The target was a MarR-family transcriptional regulator from Bacillaceae. The site lay mostly on its helices, with a short loop among them, and was rich in arginine and lysine. The binder was an antibody Fv, numbered here sequentially along each chain.

Target sequence: MDNIKSKDILHLYNQKYRYFNKEMNQRLRKYDLYASQWAILYCLDQSGPLTQTDIWKYLNIEAPTVTRTLSRLEKNGWVERLPGEDKREKMIYLTEEAKKELPNVKITMKQFDDDMLQQLDQNERKLLYQLLSKLTSEV

Starting Fv: VH: QITLKESGPTLVKPTQTLTLTCTFSGFSLDASYMAVSWIRQPPGKALEWLASIDDIDDKLNNPSLKSRLTVTKDTSKNQVVLTMTNMDPVDTATYYCARTEEEDEDSFYFDIWGQGTLVTVSS VL: DIQMTQSPSSLSTSVGDRVTITCRASQDINDDLAWYQQKPGKAPKLLIYAADDLESGVASRFSGSGSGTDFTFTISSLQPEDVATYFCQQYKELPLTFGQGTKLEIK

The predicted pose of the binder on its target:
Amino acid sequence: MDNIKSKDILHLYNQKYRYFNKEMNQRLRKYDLYASQWAILYCLDQSGPLTQTDIWKYLNIEAPTVTRTLSRLEKNGWVERLPGEDKREKMIYLTEEAKKELPNVKITMKQFDDDMLQQLDQNERKLLYQLLSKLTSEV
Amino acid sequence: QITLKESGPTLVKPTQTLTLTCTFSGFSLDASYMAVSWIRQPPGKALEWLASIDDIDDKLNNPSLKSRLTVTKDTSKNQVVLTMTNMDPVDTATYYCARTEEEDEDSFYFDIWGQGTLVTVSS
Amino acid sequence: DIQMTQSPSSLSTSVGDRVTITCRASQDINDDLAWYQQKPGKAPKLLIYAADDLESGVASRFSGSGSGTDFTFTISSLQPEDVATYFCQQYKELPLTFGQGTKLEIK
Repeated sequence: MDNIKSKDILHLYNQKYRYFNKEMNQRLRKYDLYASQWAILYCLDQSGPLTQTDIWKYLNIEAPTVTRTLSRLEKNGWVERLPGEDKREKMIYLTEEAKKELPNVKITMKQFDDDMLQQLDQNERKLLYQLLSKLTSEV
Repeated sequence: QITLKESGPTLVKPTQTLTLTCTFSGFSLDASYMAVSWIRQPPGKALEWLASIDDIDDKLNNPSLKSRLTVTKDTSKNQVVLTMTNMDPVDTATYYCARTEEEDEDSFYFDIWGQGTLVTVSS
Repeated sequence: DIQMTQSPSSLSTSVGDRVTITCRASQDINDDLAWYQQKPGKAPKLLIYAADDLESGVASRFSGSGSGTDFTFTISSLQPEDVATYFCQQYKELPLTFGQGTKLEIK
């Protein structure tokens, strides 16, 4: 690939992002979950209970989108909203049912991660991580 | 097998209220990210999106028609109902209901359509 | 509102020919575009979503390309059953809007 343009890099990134999302959704289907829902569940698993504001700031997604995603997760028994120490905003908790199922979902998503990166050796993975970290986060 | 079917009056007088029912099978509007939408097509013209309702009762209306449209659902009956007030001859169209595929927030296209029902608004 | 403009408005060609239809958005819609086929007296059928992703069960002779404002729909080898009106739909923002359609006929 001689003379790679900025637009070509960003186009390829968008194509890969769509492909990864599609593959993720396909594997999550057996849990009645979607990639966007998994992002929130993983966040709660790693960080413990969070406010809705914590979630959309951490994931860098819009607040209305988080609200709708949480409504679906709550409806399907993955999370619950309970009063925290600050009664102005509720905390989001994984349910006991979710905590039982989460290890299985994590195994599935570990396999997804390995499959998506399988053609990269360790040096290439390190370089990719470094390059992604260098991309502009604020303009 | 997924099917949707529109039912309601085929002839409506000007100023009357149109009520259309979409009855569907093969999916539940309780399933995550499922939505049913109403779209119409005037004779010889482009399709026009009217309204949508999803699994968490989030309702969307075409702003140009917002005051005239009401969309509701009865998940236990697998039905979505469109109500459109103050009908006019320009509203003569084939009315479709369709399933909206929104596996995430960015997927707002229609994968399965009903056969449509022609509604004529005439004196 | 985002306007979708298709070209040509009608097309007459022969079985086996390559067919190309274009769709232009009045503003950038990234790749949030779908293509539909509508046969006379029938409901639309989804062929393509995300500008270039083929819907399950759709024949491989159908394809899409483009991003931003300019999109192309292609039938690689026209079959008799492909006689229909084809139109695009953007889903970047509400209200969802459709192209006016391209009527495809066989000579």

All structures and binding outcomes here were computed, and none was checked by experiment.

In the starting model, heavy S32 and Y33 sat against target Y34, while heavy D30, D54, D55 and E105 formed salt bridges across target R68, R72 and K75. The light chain reached target R18 and K22.

## Round 1: heavy Y33G/E105D

Heavy Y33 had rested against target Y34, Q37 and R72 and hydrogen-bonded to S36, while heavy E105 paired with target R68 and R72. Scored against the target, Y33G/E105D showed a predicted loss in affinity. It could not be placed reliably, so either the missing ring or the acid's shorter reach may have been responsible.

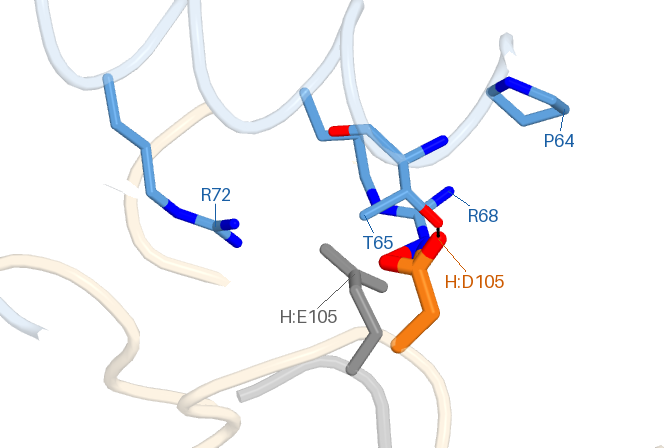
Heavy E105D near target T65, R68 and R72, with the old side chain gray, the new one orange and the target's residues blue. Only one of the repeated predictions is pictured each time, with dashes for its possible hydrogen bonds; the text counts only contacts that most of the models share.

## Round 2: heavy Y33F

Back on the starting design, Y33F removed only the hydroxyl that had bonded to target S36. All told, the variant was predicted to bind more weakly. No dependable pose emerged, but a ring lodged among these polar residues probably fitted less well without its polar tip.

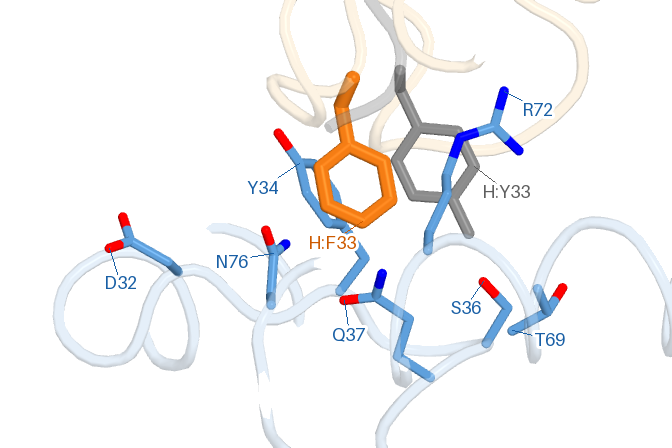
Heavy Y33F, laid onto the earlier design's pose, among target Y34, S36, Q37 and R72.

## Round 3: heavy I56V/E105D

These changes shortened heavy I56, which lay against target R68 and R72, and heavy E105, which salt-bridged the same arginines. In silico, affinity declined relative to the starting design. The binding geometry was uncertain. E105D had now featured in two losses, suggesting that glutamate's reach mattered, though it was never tried alone.

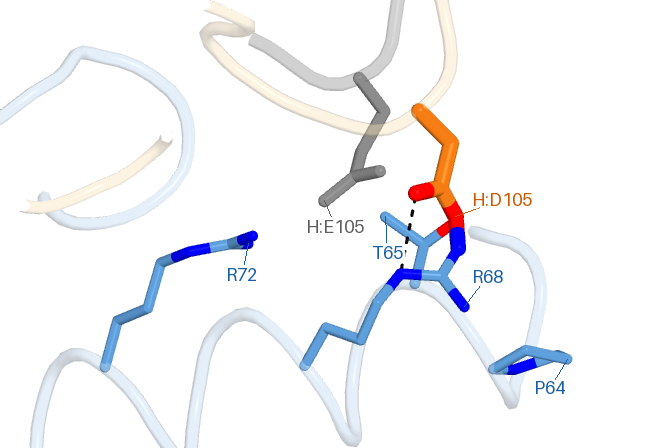
Heavy E105D beside target P64, T65, R68 and R72.

## Round 4: heavy S32N

Heavy S32 had leaned on target Y34, shared a backbone hydrogen bond with it, and bonded to target N76. Scored against the target, S32N gave a predicted gain in affinity and became the best design so far.

The asparagine kept the packing with Y34 and the bond to N76, and added hydrogen bonds to target Q37 and the backbone of target D32. An amide reaches farther than a hydroxyl and has separate donor and acceptor groups, which probably suited this polar niche. Light D53 also gained a salt bridge with target K22. The backbone bond to Y34 was lost, as were hydrogen bonds from heavy Y33 to target S36 and from heavy D55 to target K75.

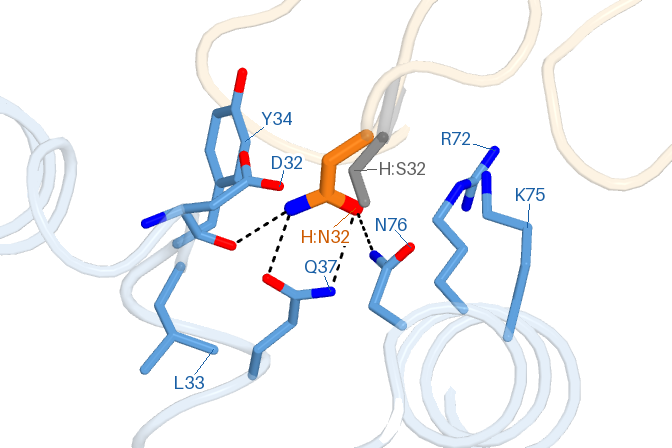
Heavy S32N among target D32, Y34, Q37 and N76.

## Round 5: heavy N32G

N32G removed the side chain that linked target D32, Y34, Q37 and N76. Overall, the variant was predicted to bind far more weakly than the S32N design. Its position on the target was unresolved. Losing the amide was the likely cause, perhaps compounded by a more flexible loop.

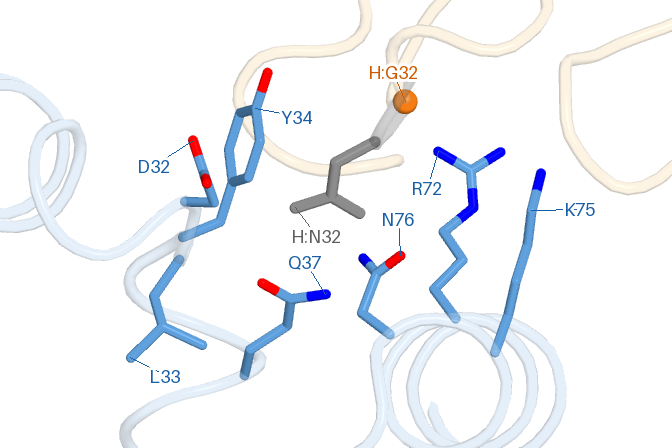
Heavy N32G with target D32, Y34, Q37 and N76.

## Round 6: heavy A31D

A31D put an acid where heavy A31 had only grazed target K75. Computed affinity fell steeply relative to the best design so far, and no trustworthy pose was found. The old contact did not explain so large a loss. Aspartate may have disturbed the CDR-H1 loop that presented heavy N32.

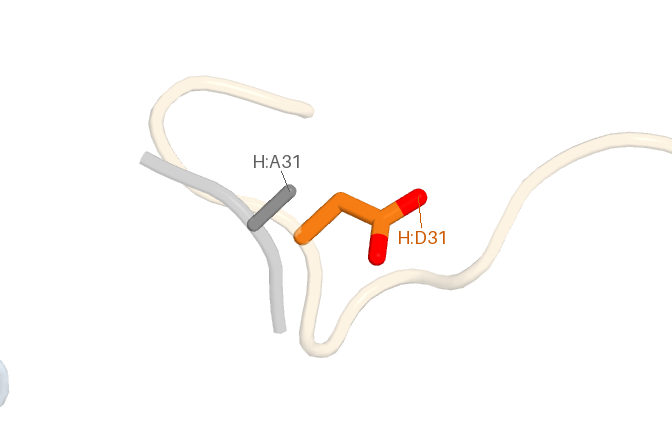
Heavy A31D, with no target residue near enough to be drawn.

## Round 7: heavy D30Y/N32R

Heavy D30 had made a backbone hydrogen bond with target K75, and heavy N32 held its network around target Q37 and N76. Against the target, D30Y/N32R showed a large predicted loss in affinity. The model settled on no clear arrangement. Arginine was plausibly too long and too positive for a niche near target R72 and K75, but the tyrosine's share could not be separated.

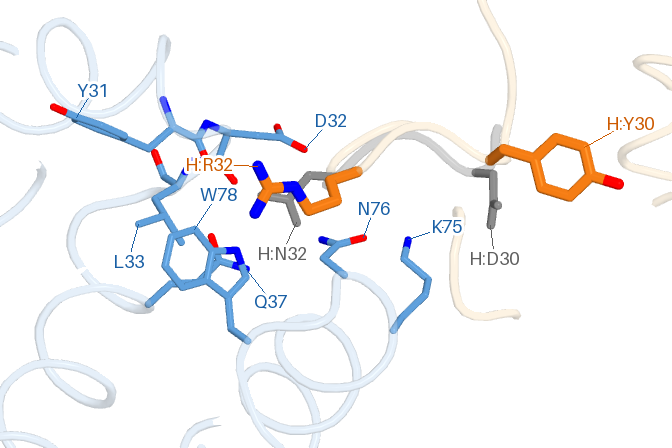
Heavy D30Y/N32R, laid onto the earlier design's pose, near target D32, Q37, K75 and N76.

## Round 8: heavy N32E/Y33F

This round replaced heavy N32, bonded to target D32, Q37 and N76, and heavy Y33, packed against target Y34, Q37 and R72. All told, N32E/Y33F was expected to bind far more weakly. Its contacts could not be read with confidence. Since the tyrosine's bond to target S36 was already gone, suspicion fell mainly on glutamate, which is longer than asparagine and lacks its donor group.

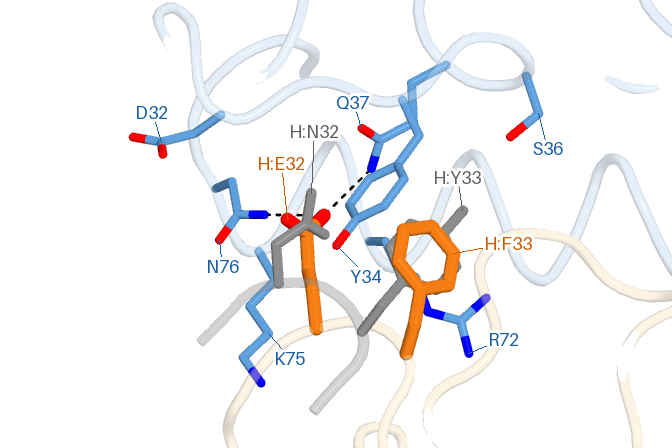
Heavy N32E/Y33F among target D32, Y34, Q37, R72 and N76.

## Round 9: heavy Y33G/E102G

Heavy Y33 still lay against target Y34, Q37 and R72, and heavy E102 made a backbone hydrogen bond with Y34. In silico, Y33G/E102G improved on the affinity of the S32N design, and both changes were carried forward.

Both glycines merely brushed the target. However, heavy N32 gained a backbone hydrogen bond with target Y34, and heavy E103 now packed against and bonded to target Q37. Less bulk may have let these neighbours settle closer. Y33G had been part of a loss in round 1, so its effect may have depended on the residues around it.

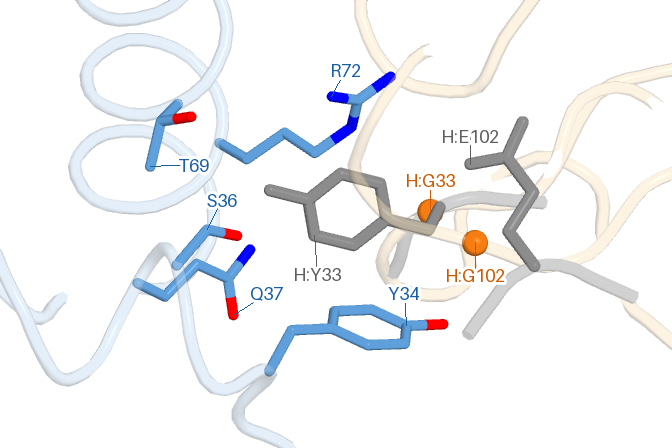
Heavy Y33G/E102G near target Y34, S36, Q37 and R72.

## Round 10: heavy N32I

Heavy N32 now hydrogen-bonded to target D32, Y34, Q37 and N76, and N32I substituted a nonpolar side chain of similar size. Scored against the target, it showed a large predicted drop in affinity. No reliable complex resulted. Filling the space was apparently not enough, as a branched hydrocarbon cannot satisfy those polar partners.

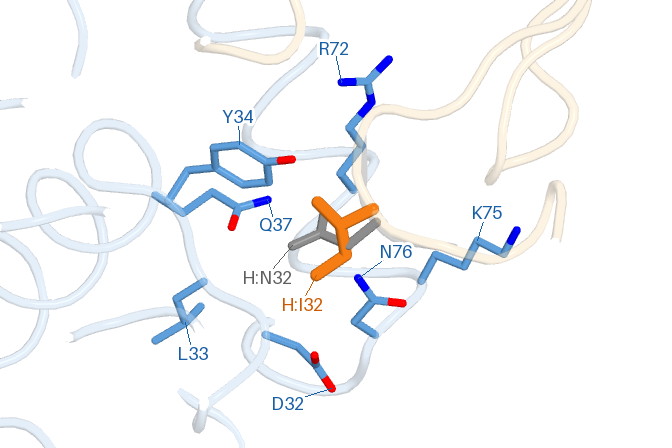
Heavy N32I beside target D32, Y34, Q37 and N76.

## Round 11: heavy F108R/light N30D

Heavy F108 had made no lasting contact with the target, and light N30 only skimmed target R18. Taken together, F108R/N30D was predicted to bind more strongly and became the best design so far.

The new residues did not explain this directly: heavy R108 sat near the like charge of target R68, and light D30 had no consistent partner. The pose shifted, though. Heavy E103 left target Y34 and Q37 to lie against K22 and make a backbone hydrogen bond with N25, while heavy D104 bonded to target N21. The gain may have come from this reseating of CDR-H3, with neither change separately creditable.

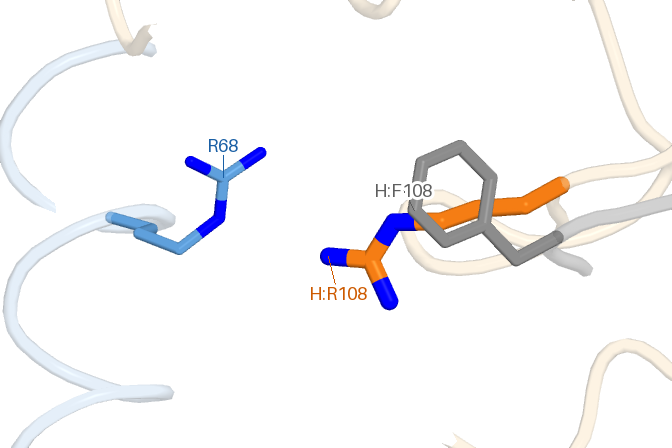
Heavy F108R and target R68.

## Round 12: heavy N32Y/light A50Q

Heavy N32 retained its network around target Y34, and light A50 made a backbone hydrogen bond with target R18. The modelled affinity of N32Y/A50Q declined sharply relative to the best design so far. The variant had no well-defined pose. Tyrosine was probably too bulky for the asparagine's niche, although the glutamine may also have contributed.

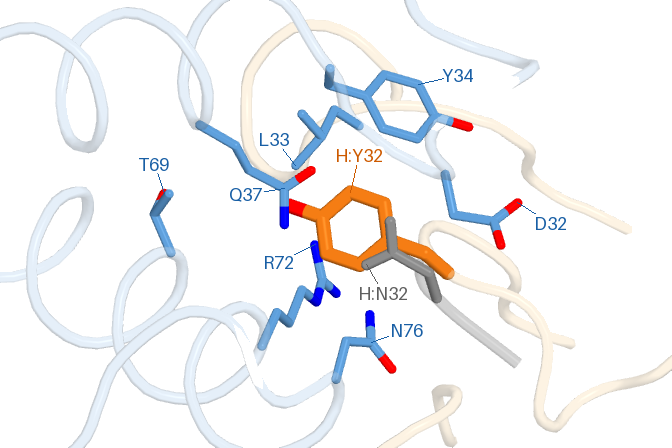
Heavy N32Y among target D32, Y34, Q37 and N76.

## Round 13: light D31T

Light D31 had packed against target R18 and formed a salt bridge with it. Scored against the target, D31T showed essentially no change in predicted affinity and was not kept.

Threonine preserved the packing but not the salt bridge. The bonds from light A50 and D53 to R18 also disappeared, as did the salt bridge from heavy D55 to target K75. Light D52 still paired with R18, which may have made this charge dispensable.

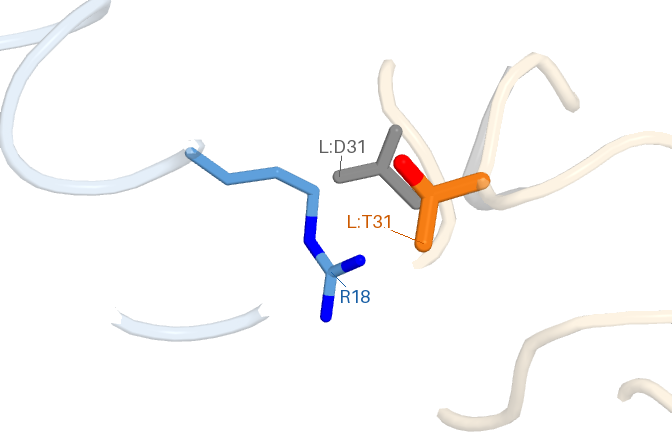
Light D31T beside target R18.

## Round 14: heavy I56M/G102K

Heavy I56 had lain across target R68, S71, R72 and K75, while heavy G102 scarcely reached target Y34. All told, I56M/G102K was predicted to bind far more weakly than the best design so far.

Methionine kept that packing except at R68, and the lysine landed near target R68 and R72. Heavy E101 gained a salt bridge with target R29, but heavy D55 and E103 lost their packing against target R72 and K22 respectively, and heavy D104 lost its bond to target N21. Charge repulsion was a likely cause, though neither change was isolated.

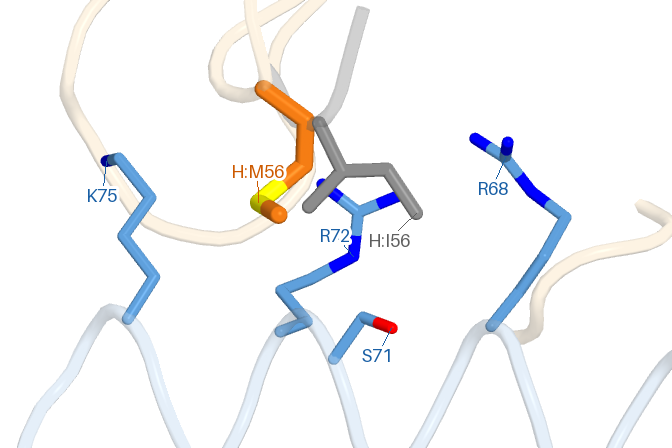
Heavy I56M with target R68, S71, R72 and K75.

## The design and the site

The overall best came from round 11: VH: QITLKESGPTLVKPTQTLTLTCTFSGFSLDANGMAVSWIRQPPGKALEWLASIDDIDDKLNNPSLKSRLTVTKDTSKNQVVLTMTNMDPVDTATYYCARTEGEDEDSRYFDIWGQGTLVTVSS VL: DIQMTQSPSSLSTSVGDRVTITCRASQDIDDDLAWYQQKPGKAPKLLIYAADDLESGVASRFSGSGSGTDFTFTISSLQPEDVATYFCQQYKELPLTFGQGTKLEIK

It carried heavy S32N/Y33G/E102G/F108R and light N30D. Its interface was modelled with confidence, and its predicted binding was far better than that of the start.

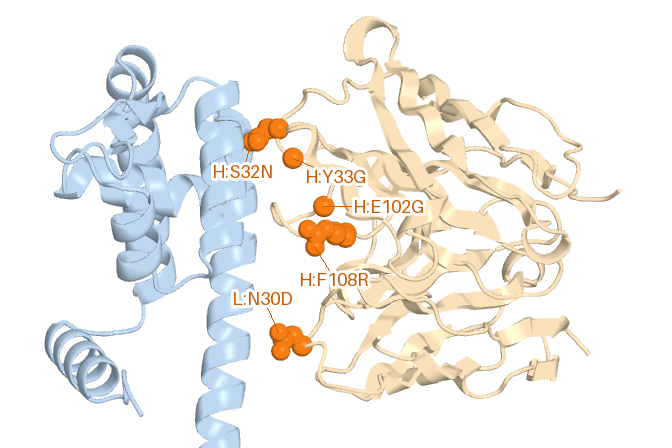
The whole final complex, with the target pale blue, the binder pale orange and the side chains that differ from the start as orange spheres.

The predictions most clearly favored asparagine at heavy 32, a compact donor and acceptor set among target D32, Y34, Q37 and N76. Serine did less well, and every variant that replaced the asparagine fared far worse.

They also favored acids facing the target's basic residues. Heavy D54, D55 and E105 converged on target R72, with heavy I56 packed alongside and E105 also reaching target S36, Q37 and T69. Heavy E103 and D104 met the helix bearing target N21, K22 and N25. Light D31, D52 and D53 surrounded target R18, although threonine served about equally well at light 31. Glycines at heavy 33 and 102 were favored as a pair, as was heavy R108 with light D30.

The predictions argued against aspartate at heavy 31 and, on the evidence of combined changes only, against shortening heavy E105, replacing heavy I56 or putting a positive charge at heavy 102, near target R68 and R72.